# Refining a nanobody against a DUF4352 protein

The surface this nanobody covers is a patchwork of short helices and loops, with aromatic and aliphatic side chains lying beside an acidic stretch. It belongs to a DUF4352 domain-containing protein from Bacillaceae.

Target sequence, possibly one domain of the protein: MKHLIMLVFSLILLAGCSTYGNNTESHAETKDSTAPFEIPEKKKYSNNPQASDDRELKQAGDHIEDENGQLALETIKEGHTVEEIGPVQLVIEDIKVLNYSPSPDLIDYFHAFSDNEANFNYIKFTVAVKNTSDQPINFAPVDLLETNAGEKKDFDDDFYLEKLYGKYESGEVKFGNMGFVLNDTKVDELKSITITTSDVMDESQGTIAEAKEFEIGLE

Starting nanobody (VHH): EVQLVESGGGLVQAGGSLRLSCAASGFTLSNYITYWYRQAPGKEREWVAAIKRNGSANYADSVKGRFTISRDNSKNTVYLQMNSLKPEDTAVYYCNVITIDDDNELRNYWGQGTQVTVSS

The two are predicted to dock like this:
Amino acid sequence: MKHLIMLVFSLILLAGCSTYGNNTESHAETKDSTAPFEIPEKKKYSNNPQASDDRELKQAGDHIEDENGQLALETIKEGHTVEEIGPVQLVIEDIKVLNYSPSPDLIDYFHAFSDNEANFNYIKFTVAVKNTSDQPINFAPVDLLETNAGEKKDFDDDFYLEKLYGKYESGEVKFGNMGFVLNDTKVDELKSITITTSDVMDESQGTIAEAKEFEIGLE
Amino acid sequence: EVQLVESGGGLVQAGGSLRLSCAASGFTLSNYITYWYRQAPGKEREWVAAIKRNGSANYADSVKGRFTISRDNSKNTVYLQMNSLKPEDTAVYYCNVITIDDDNELRNYWGQGTQVTVSS
Repeated sequence: MKHLIMLVFSLILLAGCSTYGNNTESHAETKDSTAPFEIPEKKKYSNNPQASDDRELKQAGDHIEDENGQLALETIKEGHTVEEIGPVQLVIEDIKVLNYSPSPDLIDYFHAFSDNEANFNYIKFTVAVKNTSDQPINFAPVDLLETNAGEKKDFDDDFYLEKLYGKYESGEVKFGNMGFVLNDTKVDELKSITITTSDVMDESQGTIAEAKEFEIGLE
Repeated sequence: EVQLVESGGGLVQAGGSLRLSCAASGFTLSNYITYWYRQAPGKEREWVAAIKRNGSANYADSVKGRFTISRDNSKNTVYLQMNSLKPEDTAVYYCNVITIDDDNELRNYWGQGTQVTVSS
């Protein structure tokens, strides 16, 4: 009687663990473009003096007014884009298209970026980059961004300026915002962006991995 | 400490040329965006030109084709070459640099200005 009860308990436990414990093999992790490393929610943004805070803008039509101006969400593409460039893992999160009217104190900053610095649309996304190699590298996540309308931006057109390019120590992760003003592409024409990374370079300017080009659909 | 010093202003006849300089100390100009502004008596400050870190430039419509912004990294100096000057270009010209420091604080730095006077 005692050993029969223990055997039934053991068989049920083993069958339950082996049979039902694999529900995580359901495609949930593969569908979400599994991020290869964790990106802390609060580190995504809390201090950004050059733009209004977009963190609470989650669906088209959401808007905020703060000390930096007025910001409205036009469109959002939720999800993760995960790319590997040799030893570099690149994650691009939710891509927002925003309409921004900077405060008077910030309009002057946008003379370098916008043809209409009082009001413009821009693409905003966060990136996370990890150097998985055992050596320091040099890398830029966005060397070129091109819209489907043919508008081109380089890394120097990013107005967030969060130092996401340059040296990555072995195992280092950087996370930050990037934002690119749309001077020529209308929101209703924007269907995709094409991103070209830099090469991954060692400290002697030797190429470890060649630049990668990829397209992100926004529809 | 960041300092910006403008020079090269003066009196010039209409149609003439001047080159303004903005020399920086306390930081490297090629790491930041540098702007030129001007202010005529009784008017608001007006943006003139900007140069980005990669050397690409933007201009106000009123000066396009006549003014050229440039940078000499070895001298840590930004220039404004002003050609085909008009009386309406008469103003004090200011150099401005915007920085974002390690704490993500945006800071504005201004020079003292240099006077440009264009006689008709």

Residues are numbered sequentially along each chain, not by an antibody convention. Every structure and binding outcome here comes from computation, and none from measurement.

At the start, the binder's CDR1 and nearby framework meet the helix around target Y109 and A112. CDR2 faces target D154, D156 and D157, while CDR3 reaches target P49, Q50 and L161. Each mutant is built on and compared with the best design so far, called the template. Mutations always refer to the binder.

## 1. L106M

In the L106M mutant, the binder's predicted hold on the target is about the same. The CDR3 leucine rests against target P49 and Q50. Methionine keeps those contacts and also reaches the target's own L106 and Y109, but the extra touches bring no clear benefit. The template keeps leucine.

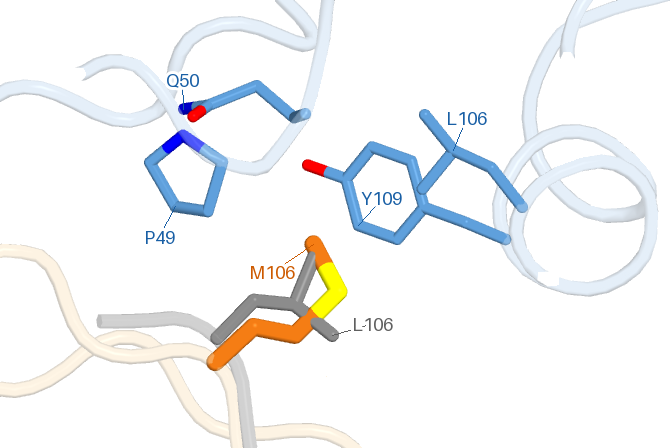
L106M near target P49, Q50, L106 and Y109, with the old side chain in gray, the new one in orange and target residues in blue. These views use one predicted model apiece and draw its polar contacts as dashes; a bond that most other predictions lack is treated as absent in the text.

## 2. N104F and L106K

With N104F and L106K, the binder is expected to bind less tightly. In CDR3, phenylalanine still meets target P49 and adds E162, but cannot make asparagine's hydrogen bond to the target N47 backbone. Lysine leaves P49 and only grazes target Q50 and L106. Either loss could be responsible, and both mutations are dropped.

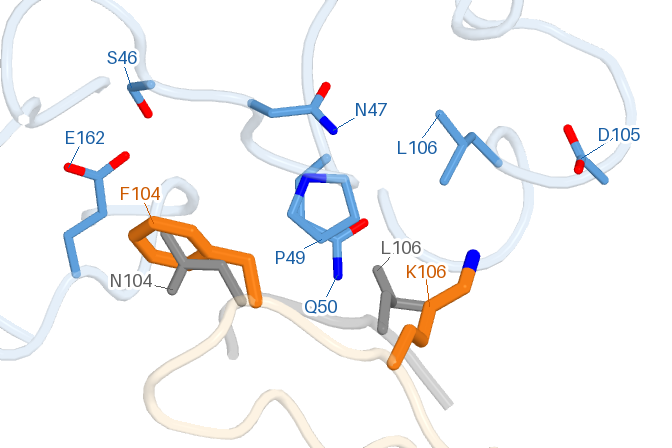
N104F and L106K near target N47, P49, Q50 and E162.

## 3. K52R

Predicted affinity decreases following K52R. At this CDR2 position, lysine and arginine both lie against target A112 and form a salt bridge with D157. The contacts do not explain the decline, and lysine stays in the template.

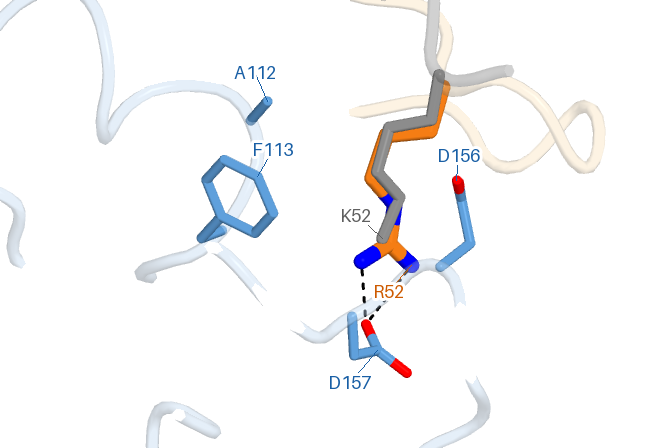
K52R beside target A112 and D157.

## 4. A57T

A57T is computed to be roughly affinity-neutral. Neither alanine nor threonine makes a lasting target contact from this CDR2 position, which probably explains the indifference. The template is unchanged.

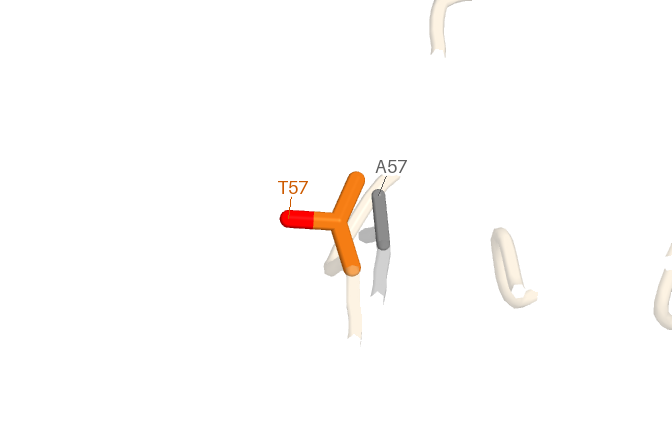
A57T, with no target residue close enough to be drawn.

## 5. A50S and I100L

For A50S with I100L, the predicted call is greatly reduced binding. In the template, A50 of CDR2 touches target A112, and I100 of CDR3 nestles against target Q50 and L161. Serine adds polarity to a small nonpolar contact, while leucine moves a side-chain branch. The mutant cannot be placed reliably on the target, so its contacts and the cause remain uncertain. Neither mutation is kept.

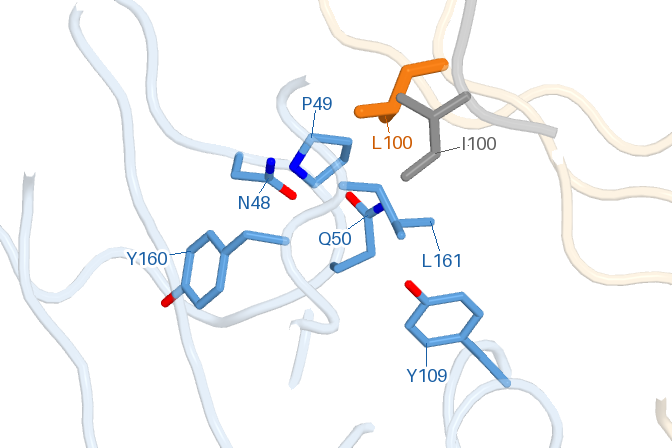
I100L near target P49, Q50 and L161.

## 6. N104L

The N104L substitution reduces modeled affinity. Leucine is close to asparagine in size and still touches target P49, but the hydrogen bond to the N47 backbone disappears. With no second mutation involved, this suggests that the polar amide matters. Asparagine stays.

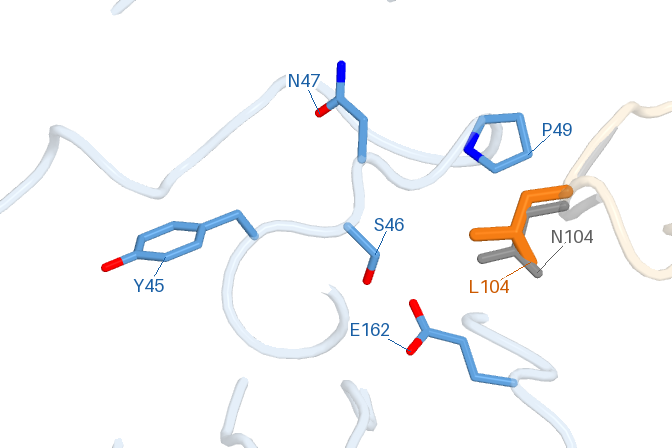
N104L beside target N47 and P49.

## 7. Y35M and N54R

In the mutant carrying Y35M and N54R, the predicted hold is stronger. In CDR1, methionine touches target Y109 but gives up tyrosine's hydrogen bond to that residue's backbone, along with contacts to H111 and A112. In CDR2, arginine trades a hydrogen bond to target D154 for contact with F155, while staying against D156 and keeping the backbone hydrogen bond to it.

Neighbors shift too. Binder I33 exchanges target A112 for Y109 and L161, and K52 gains a hydrogen bond to the A112 backbone. Binder R53 loses its packing and salt bridge with D156. This mutant alone cannot apportion credit, and both mutations enter the template.

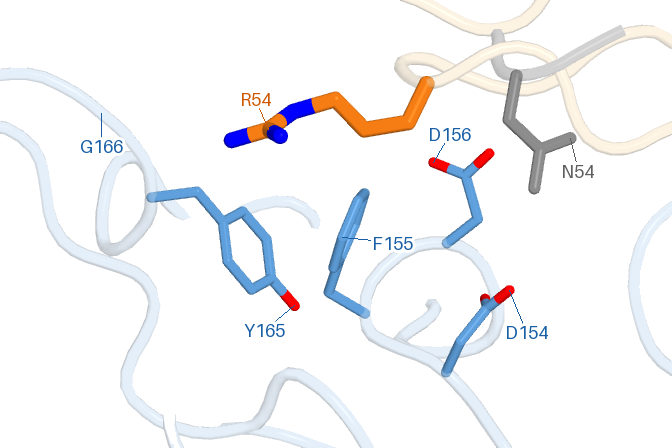
N54R beside target D154, F155 and D156.

## 8. I33L

With I33L, the binder is expected to bind less tightly. The CDR1 isoleucine spans target Y109, F113 and L161. Leucine keeps Y109 and picks up A112, but loses F113 and L161. These side chains are isomers, so shape is the likely difference. Isoleucine stays.

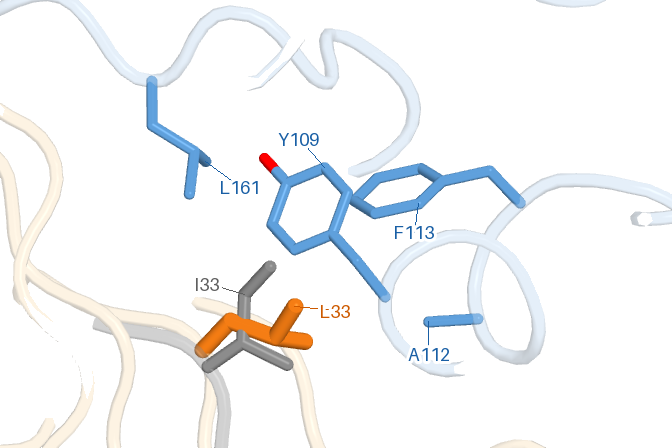
I33L among target Y109, A112, F113 and L161.

## 9. I33M and G55H

Computed affinity falls following I33M and G55H. Methionine keeps target Y109 and F113 but misses L161. In CDR2, histidine only brushes target D156, where glycine made a backbone hydrogen bond. Binder S56 also loses its backbone bond to D156, while R53 regains that salt bridge and leaves L161.

The loop may need glycine's flexibility, although the methionine could equally be responsible. Both mutations are discarded.

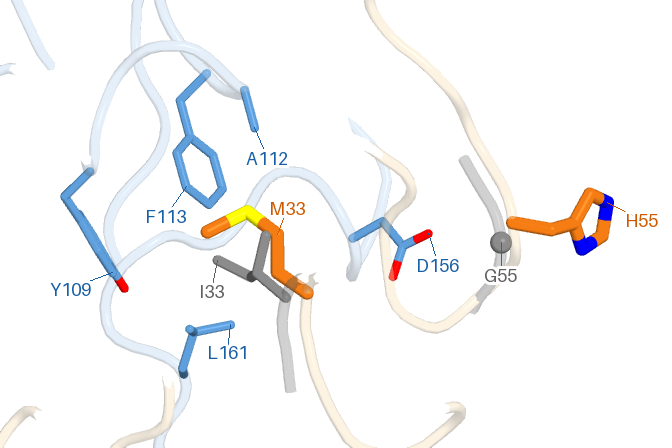
I33M and G55H near target Y109, F113, D156 and L161.

## 10. M35Q

The prediction for M35Q is essentially affinity-neutral. Glutamine exchanges methionine's contact with target Y109 for a hydrogen bond to the D108 backbone. Binder Y37 also reaches target H111, and I100 reaches P49. The gains and the loss seem to balance, and methionine remains.

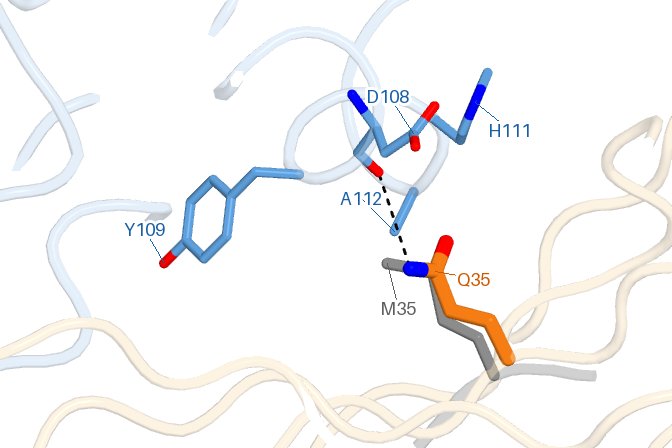
M35Q beside target D108 and Y109.

## 11. R54N

For R54N, the predicted call is reduced binding. Restoring asparagine recovers the hydrogen bond to target D154 and binder R53's salt bridge with D156, but loses target F155. Binder I33 also lets go of Y109 and L161, and K52 loses its bond to the A112 backbone.

This reversal isolates the contribution of arginine, which stays. Its length and positive charge plausibly suit a site where an aromatic ring lies between aspartates.

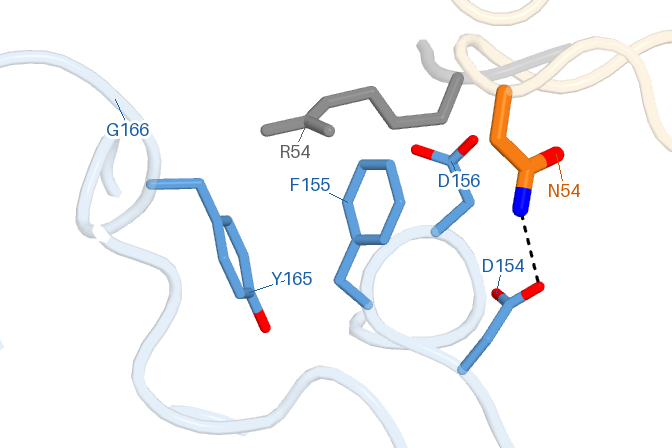
R54N beside target D154, F155 and D156.

## 12. M35Y

The M35Y substitution enhances modeled affinity. Methionine touches only target Y109, whereas tyrosine also covers H111 and A112 and restores the hydrogen bond to the Y109 backbone. A ring tipped with a hydroxyl can supply both packing and polar bonding.

The gain in mutant 7 therefore appears to have come from N54R, despite Y35M. The new template differs from the start only by N54R.

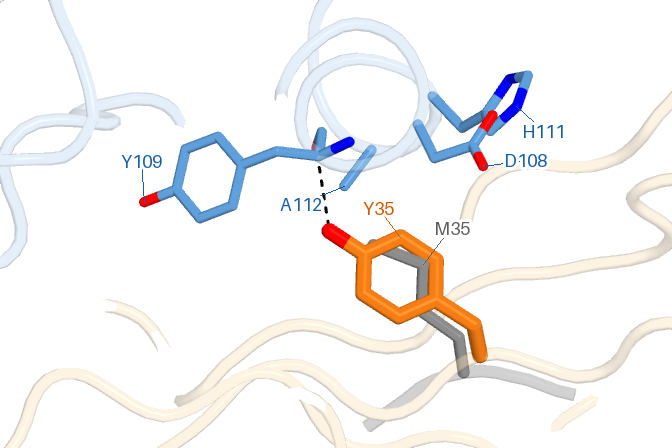
M35Y beside target Y109, H111 and A112.

## 13. Y35W and N104Y

In the mutant carrying Y35W and N104Y, the predicted hold is much weaker. Tryptophan touches target Y109 and A112 but loses H111 and the backbone hydrogen bond. Tyrosine at 104 abandons target N47 and P49 for S46 and a hydrogen bond to E162.

Other contacts vanish as well: binder I33 with target Y109, A50 with A112, and R53 with L161. The bulkier side chains may unsettle the fit, though their effects cannot be separated. Neither is kept.

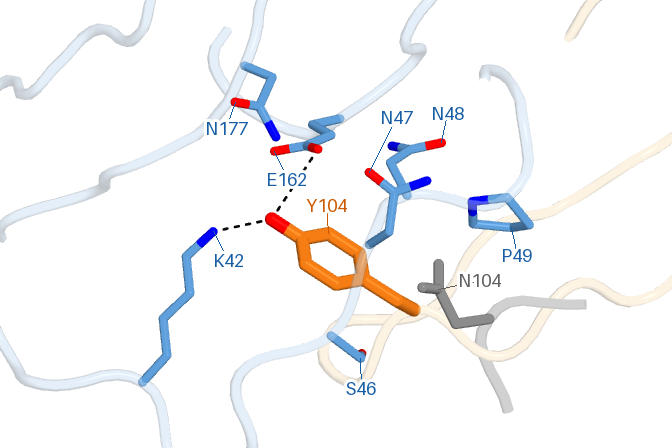
N104Y near target S46, N47, P49 and E162.

## 14. S56K

With S56K, the binder is expected to bind about as tightly. The CDR2 serine hydrogen-bonds to target D156 through both backbone and side chain. Lysine keeps the backbone bond and replaces the other with salt bridges to D154 and D157. The cost of restraining and desolvating lysine may offset those attractions. Serine stays.

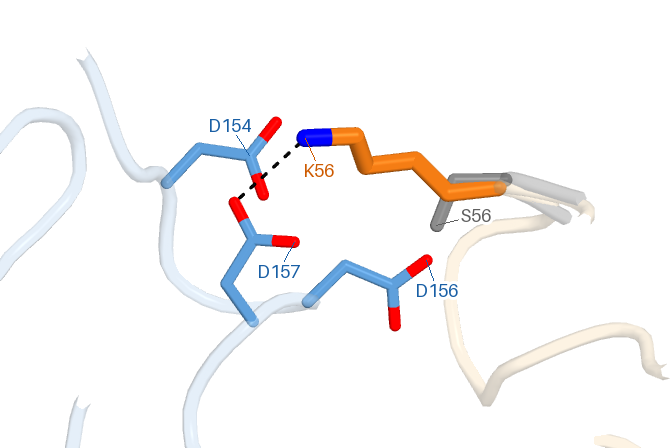
S56K beside target D154, D156 and D157.

## 15. K52R and N58R

Predicted affinity increases following K52R and N58R, both in CDR2. R52 keeps lysine's salt bridge with target D157 and its bond to the A112 backbone, but loses contact with F113. Where N58 touched only target A112, R58 also lies along F113 and S114, hydrogen-bonds to the H111 and S114 backbones, and forms a salt bridge with D115.

These new contacts, and the setback for K52R on an earlier template, suggest that N58R drives the gain, but it is never tested alone. Both mutations are kept.

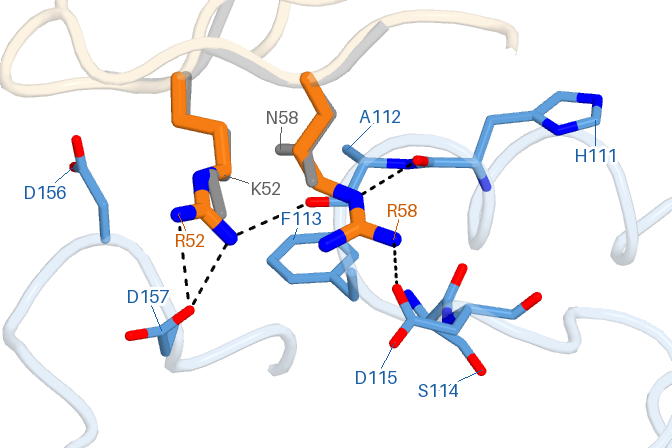
K52R and N58R near target H111, A112, F113, S114, D115 and D157.

## What this target wants from a binder

The best design carries K52R, N54R and N58R. It is predicted to bind far better than the start, with a confidently modeled interface.

Final sequence: EVQLVESGGGLVQAGGSLRLSCAASGFTLSNYITYWYRQAPGKEREWVAAIRRRGSARYADSVKGRFTISRDNSKNTVYLQMNSLKPEDTAVYYCNVITIDDDNELRNYWGQGTQVTVSS

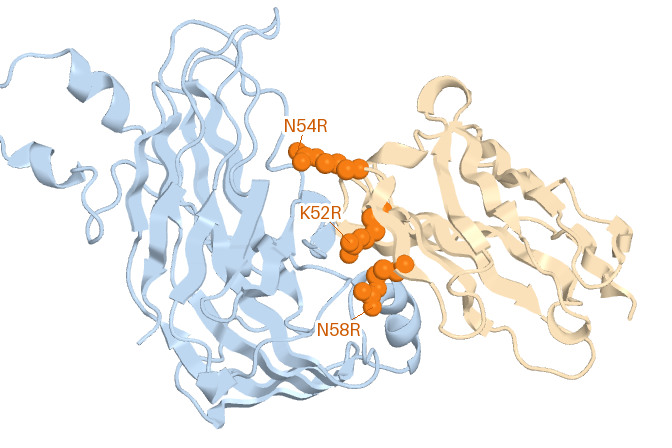
The final complex, with the target in pale blue, the binder in pale orange and side chains that differ from the start as orange spheres.

On the target helix around Y109 and A112, the predictions favor binder I33 for its branched nonpolar shape and Y35 for its ring and hydroxyl. Binder Y37, W47, A50 and I98 complete that patch.

Along the acidic surface, they favor well-placed arginines in CDR2. Binder R54 has the clearest support, lying against target F155 and D156 and, in the final model, pairing with D143. Binder R58 reaches target D115, while R52 and R53 pair with D157 and D158, although R52 has no demonstrated advantage over lysine. Binder G55 and S56 hold target D156 through their backbones.

In CDR3, the predictions favor an amide at 104 to bond with the target N47 backbone, with nonpolar I100 and L106 against target P49 and Q50.

They argue against leucine at 33 and nonpolar or aromatic replacements at 104. A50S, I100L, I33M, G55H, Y35W and L106K deserve caution, though each appears only in a double mutant. Extra contacts or charge alone, as with L106M and S56K, bring no clear predicted gain.